# Nanobody mutations against a helix of phosphoribosyl-AMP cyclohydrolase

The binder covers the exposed face of a helix, the turn that follows it, and neighbouring strand residues on phosphoribosyl-AMP cyclohydrolase from Bacillota. It is a nanobody (VHH) of 116 residues. All structures and outcomes here are computed predictions, and none has been measured.

Target sequence: MKPDFEKGDGLLTTVVTDADTKDVLMVAWMNAESYQRTLASGQTWFWSRSRQELWHKGATSGNLQDVVSMTLDCDQDTLLVAVHPHGPACHTGHTSCFFNPVELEQGA

Starting binder: QLQLVESGGGLVQAGGSMRLSCAASGTGKIQSMGWHRQAPGKQRELVAKIGLLITEYDDSVKGRFTISRDNTKNTVYLQMNSLKVEDTAVYYCAAATEENFLENYWGQGTQVTVSS

Co-folded model of the target and the binder:
């Protein structure tokens, strides 16, 4: 089964989870090349939309992400990647990029 | 720089088996290795490719050919069983590195001839 890159205008939305804790670590994007590099290397590669370049997660910092499993969603335009992380997923040093709570209103 | 050296080609009768080997030497982190072939008058085509999480075969060789890799020796193998005359071609080893993923490094090729 292969990703449907056409639905995402050449991009594949990618959700990265910790294979052990199941925490969502980050969301990023792959193009066809970064997807193929991920499959070839067993480590996550992304496409940086802002920099318009390939991005090997953790190559400089050492915070690599070793792929445990990859699962496409029901219409094949979103990828779930479970990983063993070698360090924080977030450039801020947090384990996960999801650390800014949105205040929710309780009932009136 | 990466250099690829193929071995194991030759002449075999239809229905027979043959094993190709390709050793990589030089610098560069190898991401994937594979085999392509080119029959006379035809374009070079993918036969099999292997990465850490994926193995891919051309439909014409599925069930007959097996690719494998020894990462400690940077060597890729192609076991070819149930060979057919149409498998006759020059077989080229290919490798992609982290730095140059879009373009393969290529070996010089080894001739495989399947006689009827």
């Amino acid at each position: 089964m292969k990703p449907d890159f056409e639905k995402g205008d050449g991009l594949l939305t990618t959700v990265v989870t910790d294979a052990d804790t199941k925490d969502v670590l980050m969301v990023a994007w792959m193009n066809a090349e970064s997807y193929q590099r991920t499959l070839a290397s067993g480590q996550t590669w992304f496409w940086s939309r802002s920099r318009q370049e390939l991005w090997h997660k953790g190559a400089t910092s050492g915070n690599l992400q070793d792929v445990v499993s990859m699962t496409l969603d029901c219409d094949q335009d979103t990828l779930l990647v479970a990983v063993h992380p070698h360090g924080p997923a977030c450039h801020t040093g947090h384990t996960s990029c999801f650390f800014n709570p949105v205040e929710l209103e309780q009932g009136a | 720089q990466l250099q690829l050296v193929e071995s194991g080609g030759g002449l075999v009768q239809a229905g027979g088996s043959m094993r190709l080997s390709c050793a990589a030497s030089g610098t560069g982190k190898i991401q994937s290795m594979g085999w392509h072939r080119q029959a006379p008058g035809k374009q070079r085509e993918l036969v099999a490719k292997i990465g850490l999480l994926i193995t891919e075969y051309d439909d014409s060789v599925k069930g007959r050919f097996t690719i494998s890799r020894d990462n400690t020796k940077n060597t890729v193998y192609l076991q070819m069983n149930s060979l057919k005359v149409e498998d006759t071609a020059v077989y080229y080893c290919a490798a992609a590195t982290e730095e140059n993923f879009l373009e393969n490094y290529w070996g010089q090729g080894t001739q495989v001839t399947v006689s009827s």

Numbering runs sequentially along each chain, with no antibody scheme applied. Each mutant is made from and compared with the template, the best design so far, beginning with the starting binder.

## Q31I

As long as Q31I is included, the binder is predicted to track the template closely. In CDR1, Q31 grazes target R37, A40, S41 and W45, whereas isoleucine settles against A40 and S41. The firmer contact brings no clear benefit here, so the template keeps Q31.

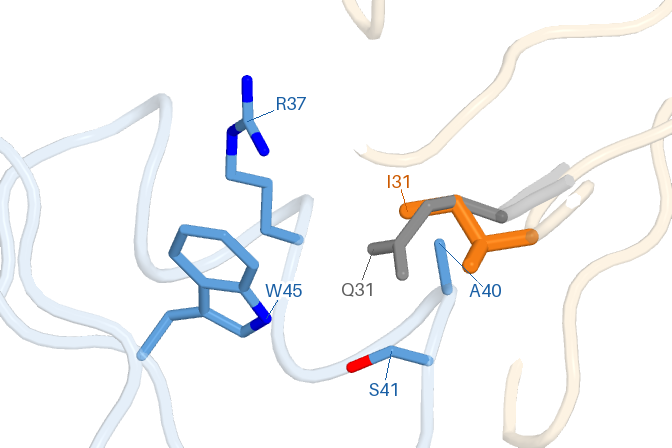
Q31I beside target R37, A40, S41 and W45, with the old side chain in gray, the new one in orange and target residues in blue. The close-ups each come from a single predicted structure, whose polar contacts are dashed; the text follows the consensus of the predictions, so the two can differ.

## Q31R

With Q31R in place, predicted binding falls. The light contacts of glutamine give way to an uncertain pose. A long, positively charged side chain may be hard to accommodate near target R37.

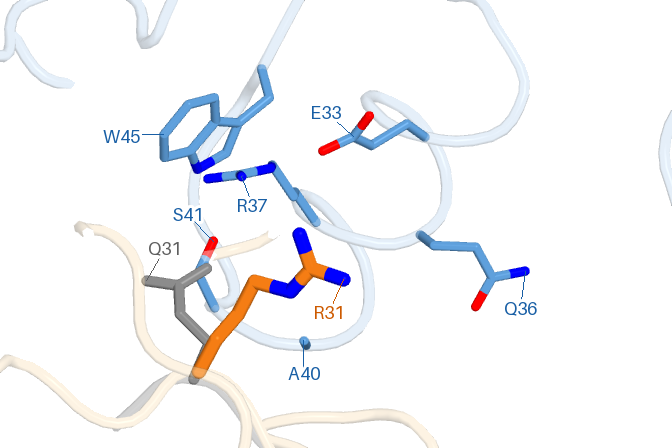
Q31R overlaid on the template pose, with target E33, Q36, R37, A40, S41 and W45.

## G51S

Entry for the G51S mutant. Predicted verdict: impaired binder. G51 in CDR2 lies just within reach of target L39 and A40, and the serine mutant cannot be placed reliably. Even a small side chain may crowd this spot or alter the adjoining backbone, which hydrogen-bonds to the target.

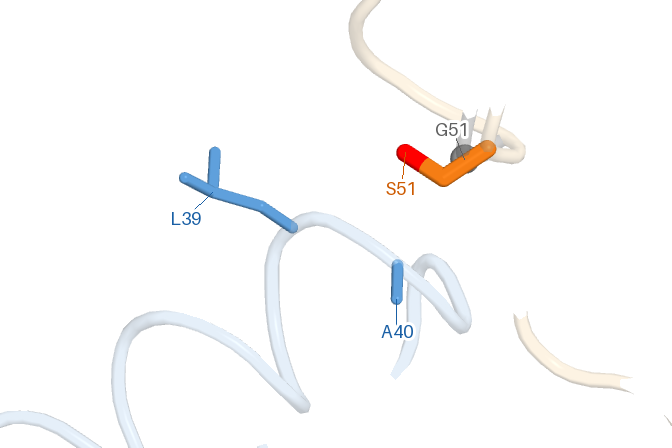
G51S beside target L39 and A40.

## E98I

A binder carrying E98I is expected to underperform the template. E98 in CDR3 has a backbone hydrogen bond to target R37, rests against W45 and hydrogen-bonds to H56. With isoleucine, no dependable pose emerges. Losing the H56 bond could matter, as could forcing a branched side chain in beside W45.

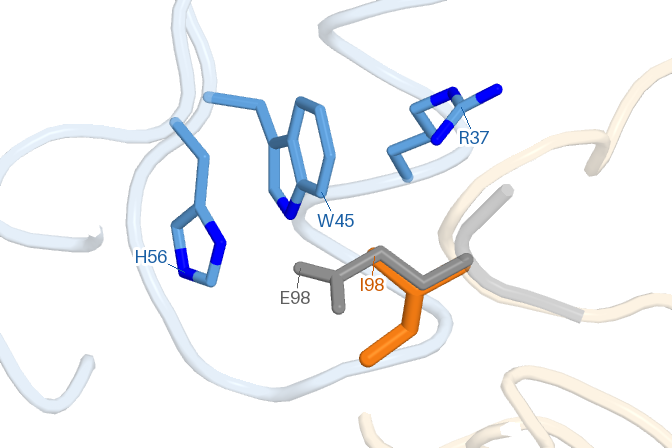
E98I overlaid on the template pose, with target R37, W45 and H56.

## I54V

With I54V in place, modelled binding drops. I54 in CDR2 leans on target L39, while the valine mutant has no settled placement. Valine is one carbon smaller and may fall short of this hydrophobic contact.

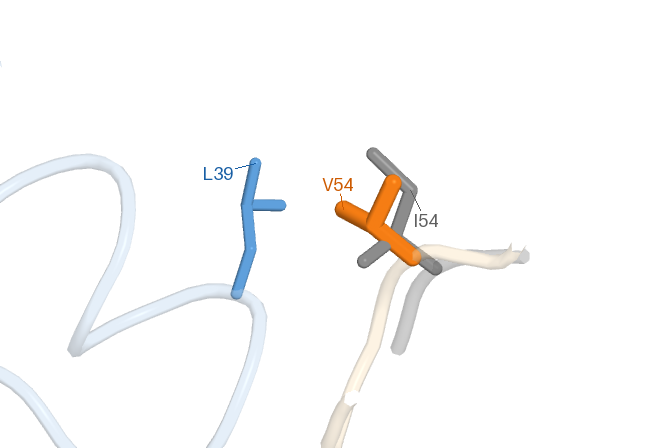
I54V overlaid on the template pose, with target L39.

## G51L

Entry for the G51L mutant. Computed verdict: impaired binder. Glycine skims target L39 and A40, and leucine leaves the docking uncertain. Since a small polar residue and a larger nonpolar one both do worse, space or backbone shape probably matters more than polarity.

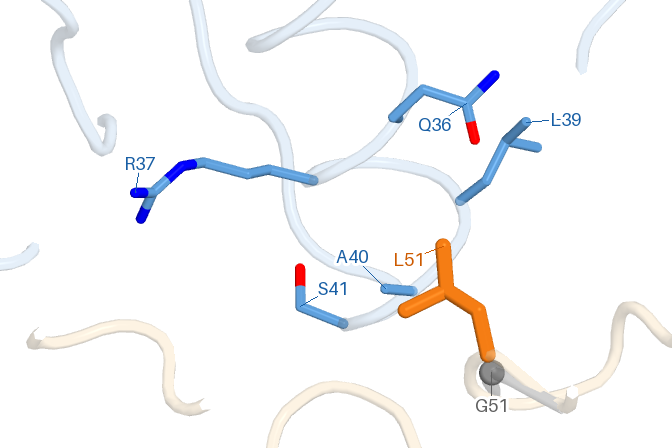
G51L overlaid on the template pose, with target Q36, R37, L39, A40 and S41.

## F101L

As long as F101L is included, the binder is predicted to trail the template. F101 in CDR3 lies along the target helix, across E33, Q36, R37 and A40. The leucine mutant finds no convincing pose, which suggests that this face needs the breadth of the aromatic ring.

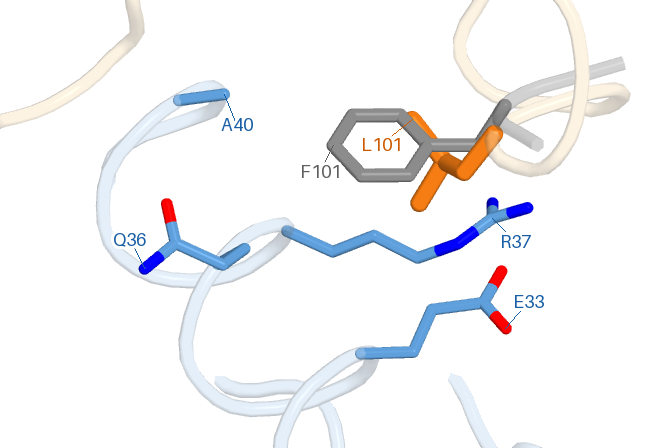
F101L overlaid on the template pose, with target E33, Q36, R37 and A40.

## K29E

With K29E in place, computed binding weakens. K29 in CDR1 only brushes target Q43, yet the mutant has no reliable placement. So faint a contact does not explain the loss, though the charge reversal might act over a longer range.

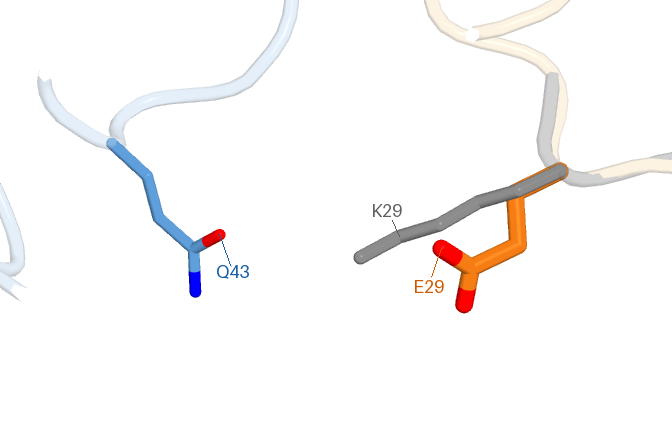
K29E overlaid on the template pose, with target Q43.

## L102I

Entry for the L102I mutant. Predicted verdict: impaired binder. L102 in CDR3 sits against target E33, and its isomer leaves the pose unresolved. Size is unchanged, so branching closer to the backbone may be what spoils the fit.

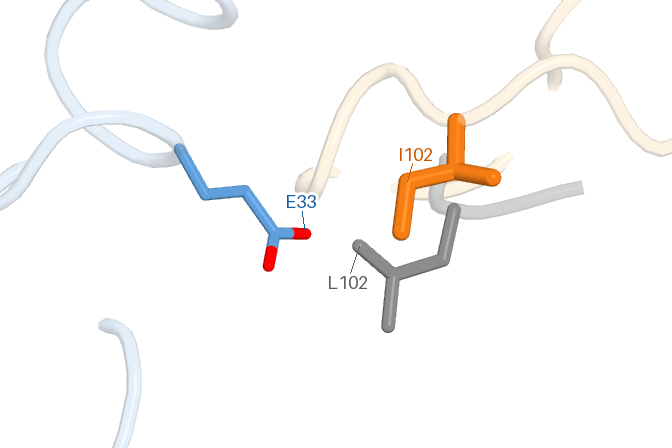
L102I overlaid on the template pose, with target E33.

## L53Y and L102F

As long as L53Y and L102F are both included, the binder is expected to underperform the template. L53 in CDR2 shares a backbone hydrogen bond with target L39 and nestles among L39, G42 and V67, while binder L102 meets target E33. The double mutant cannot be positioned with confidence. Either ring may be too bulky, but their effects cannot be separated. The starting binder remains the template.

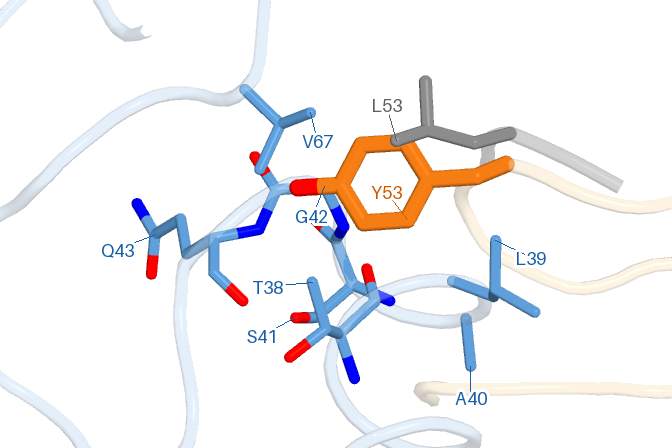
L53Y overlaid on the template pose, with target residues including L39, G42 and V67.

## S32L

With S32L in place, predicted binding rises sharply. S32 in CDR1 hardly reaches target A40, whereas leucine presses against it. The neighbouring binder residue Q31 also comes to rest on target S41. Covering the alanine methyl group with a nonpolar side chain plausibly seats the loop more snugly. This mutant becomes the template.

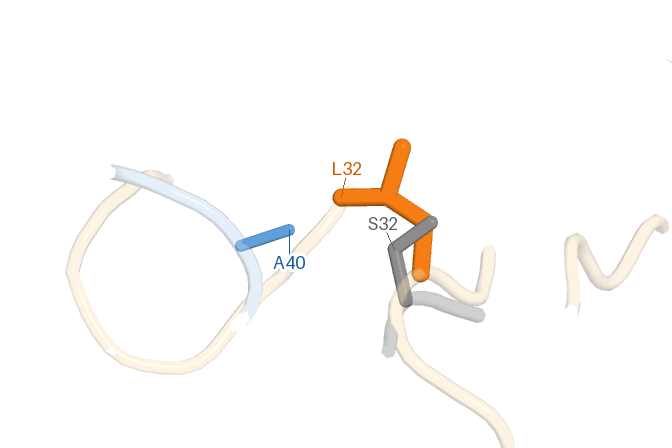
S32L beside target A40.

## Q31I on the S32L template

Entry for Q31I, now alongside L32. Predicted verdict: improved binder. Glutamine rests on target S41, and isoleucine spans both A40 and S41. The same mutation makes little difference beside S32, so L32 may hold the loop where the added packing counts. I31 is carried forward.

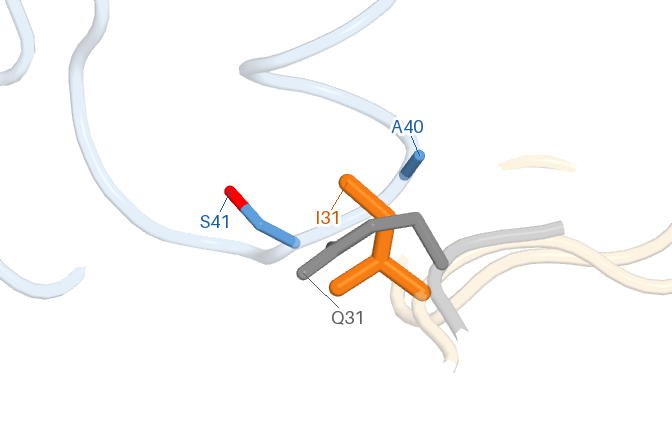
Q31I beside target A40 and S41.

## L52K and E98A

As long as L52K and E98A are included, the binder is predicted to outbind the template. In CDR2, lysine keeps leucine's backbone hydrogen bond with target A40 and its packing against S41 and G42. In CDR3, alanine keeps the backbone bond to target R37 and the contact with W45. The bond from E98 to target H56 is already absent in this template.

The unchanged contacts do not explain the gain, and this mutant alone cannot assign it to either mutation. Both enter the template.

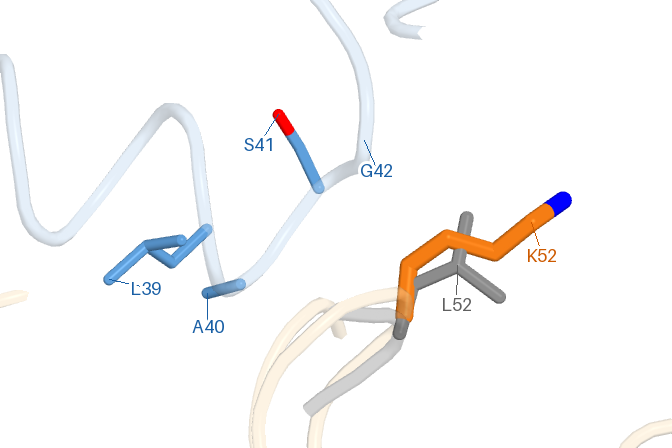
L52K beside target L39, A40, S41 and G42.

## G51E

With G51E in place, modelled binding falls steeply. Glycine's glancing approach to target L39 and A40 is replaced by a poorly defined pose. As with serine and leucine, there seems to be no room for a side chain, and burying a charge may add to the cost.

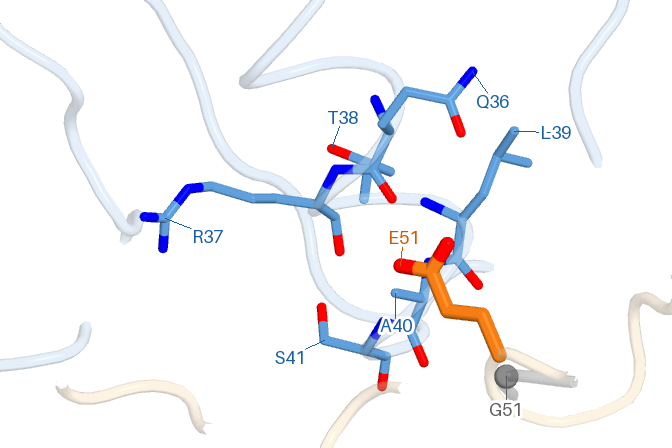
G51E overlaid on the template pose, with target Q36 through S41.

## A96S

Entry for the A96S mutant. Computed verdict: equivalent binder. Neither alanine nor serine at this CDR3 position makes lasting contact with the target, consistent with the added hydroxyl mattering little. The template keeps A96.

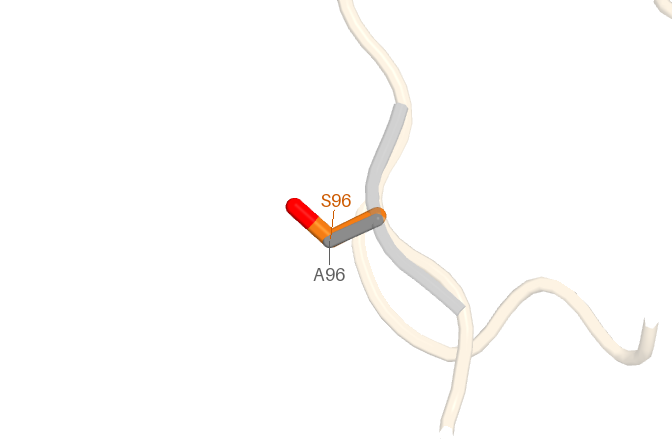
A96S, with no target residue near enough to be drawn.

## K52L

A binder carrying K52L is expected to fall far behind the template. K52 bonds through its backbone to target A40 and lies against S41 and G42. Restoring leucine while keeping A98 leaves no trustworthy pose. This isolates position 52 and suggests that E98A alone does not account for the double mutant's gain.

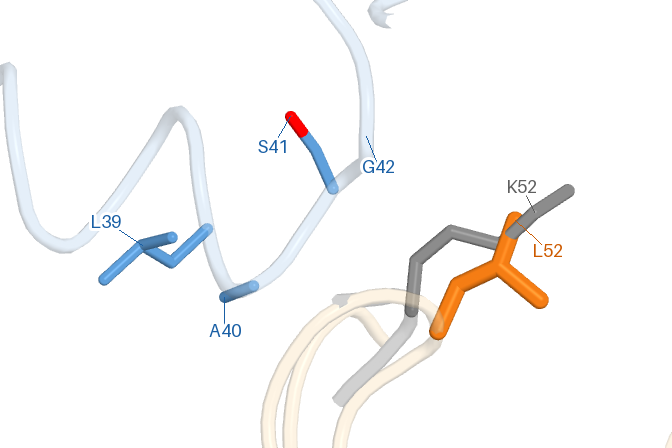
K52L overlaid on the template pose, with target L39, A40, S41 and G42.

## K52Q

With K52Q in place, predicted binding falls. Glutamine preserves the backbone bond to target A40 and the packing against S41 and G42, so the contacts do not explain the difference. A partly exposed site might favor a polar tip, especially a positive one, which would fit glutamine losing less than leucine. K52 stays.

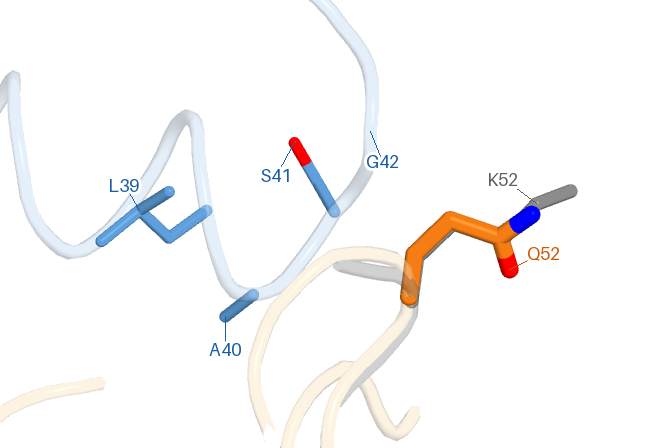
K52Q beside target L39, A40, S41 and G42.

## I31R

Entry for the I31R mutant. Predicted verdict: severely impaired binder. Isoleucine covers target A40 and S41, while arginine retains only S41. The lost nonpolar contact and a positive charge near target R37 are plausible causes, in line with Q31R. The template keeps I31.

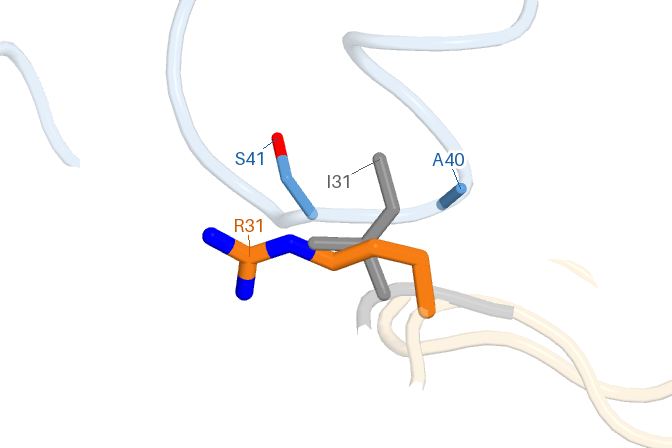
I31R beside target A40 and S41.

## The best design: Q31I, S32L, L52K and E98A

Final binder: QLQLVESGGGLVQAGGSMRLSCAASGTGKIILMGWHRQAPGKQRELVAKIGKLITEYDDSVKGRFTISRDNTKNTVYLQMNSLKVEDTAVYYCAAATAENFLENYWGQGTQVTVSS

This design ranks far above the starting binder in predicted binding, and its interface is modelled with moderate confidence.

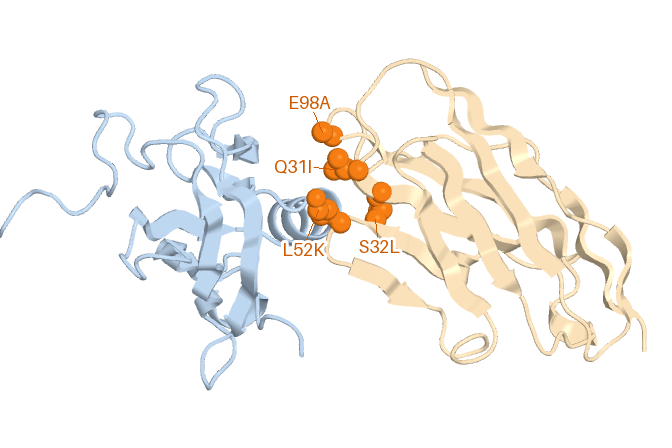
The whole final complex, with the target in pale blue, the binder in pale orange and the side chains from Q31I, S32L, L52K and E98A as orange spheres.

## What this target wants from a binder

The predictions favor nonpolar cover around target A40. Binder L32 supplies it from CDR1, and I31, helpful once L32 is present, extends it to target S41. From CDR3, the aromatic ring of F101 lies over target Q36, R37 and A40, while L102 meets target E33.

At the end of the helix, binder K52 and L53 form backbone hydrogen bonds with target A40 and L39, respectively. The favored CDR2 has glycine at 51, lysine at 52, and leucine at 53 and isoleucine at 54 against target L39. At binder position 98, alanine suffices to keep the contacts with target R37 and W45, provided K52 accompanies it.

The predictions disfavor every side chain tried at binder position 51, arginine at 31, glutamate at 29, and leucine or glutamine at 52 alongside A98. They also argue against the smaller V54 and L101, isoleucine at 98 or 102, and the aromatic pair Y53 and F102.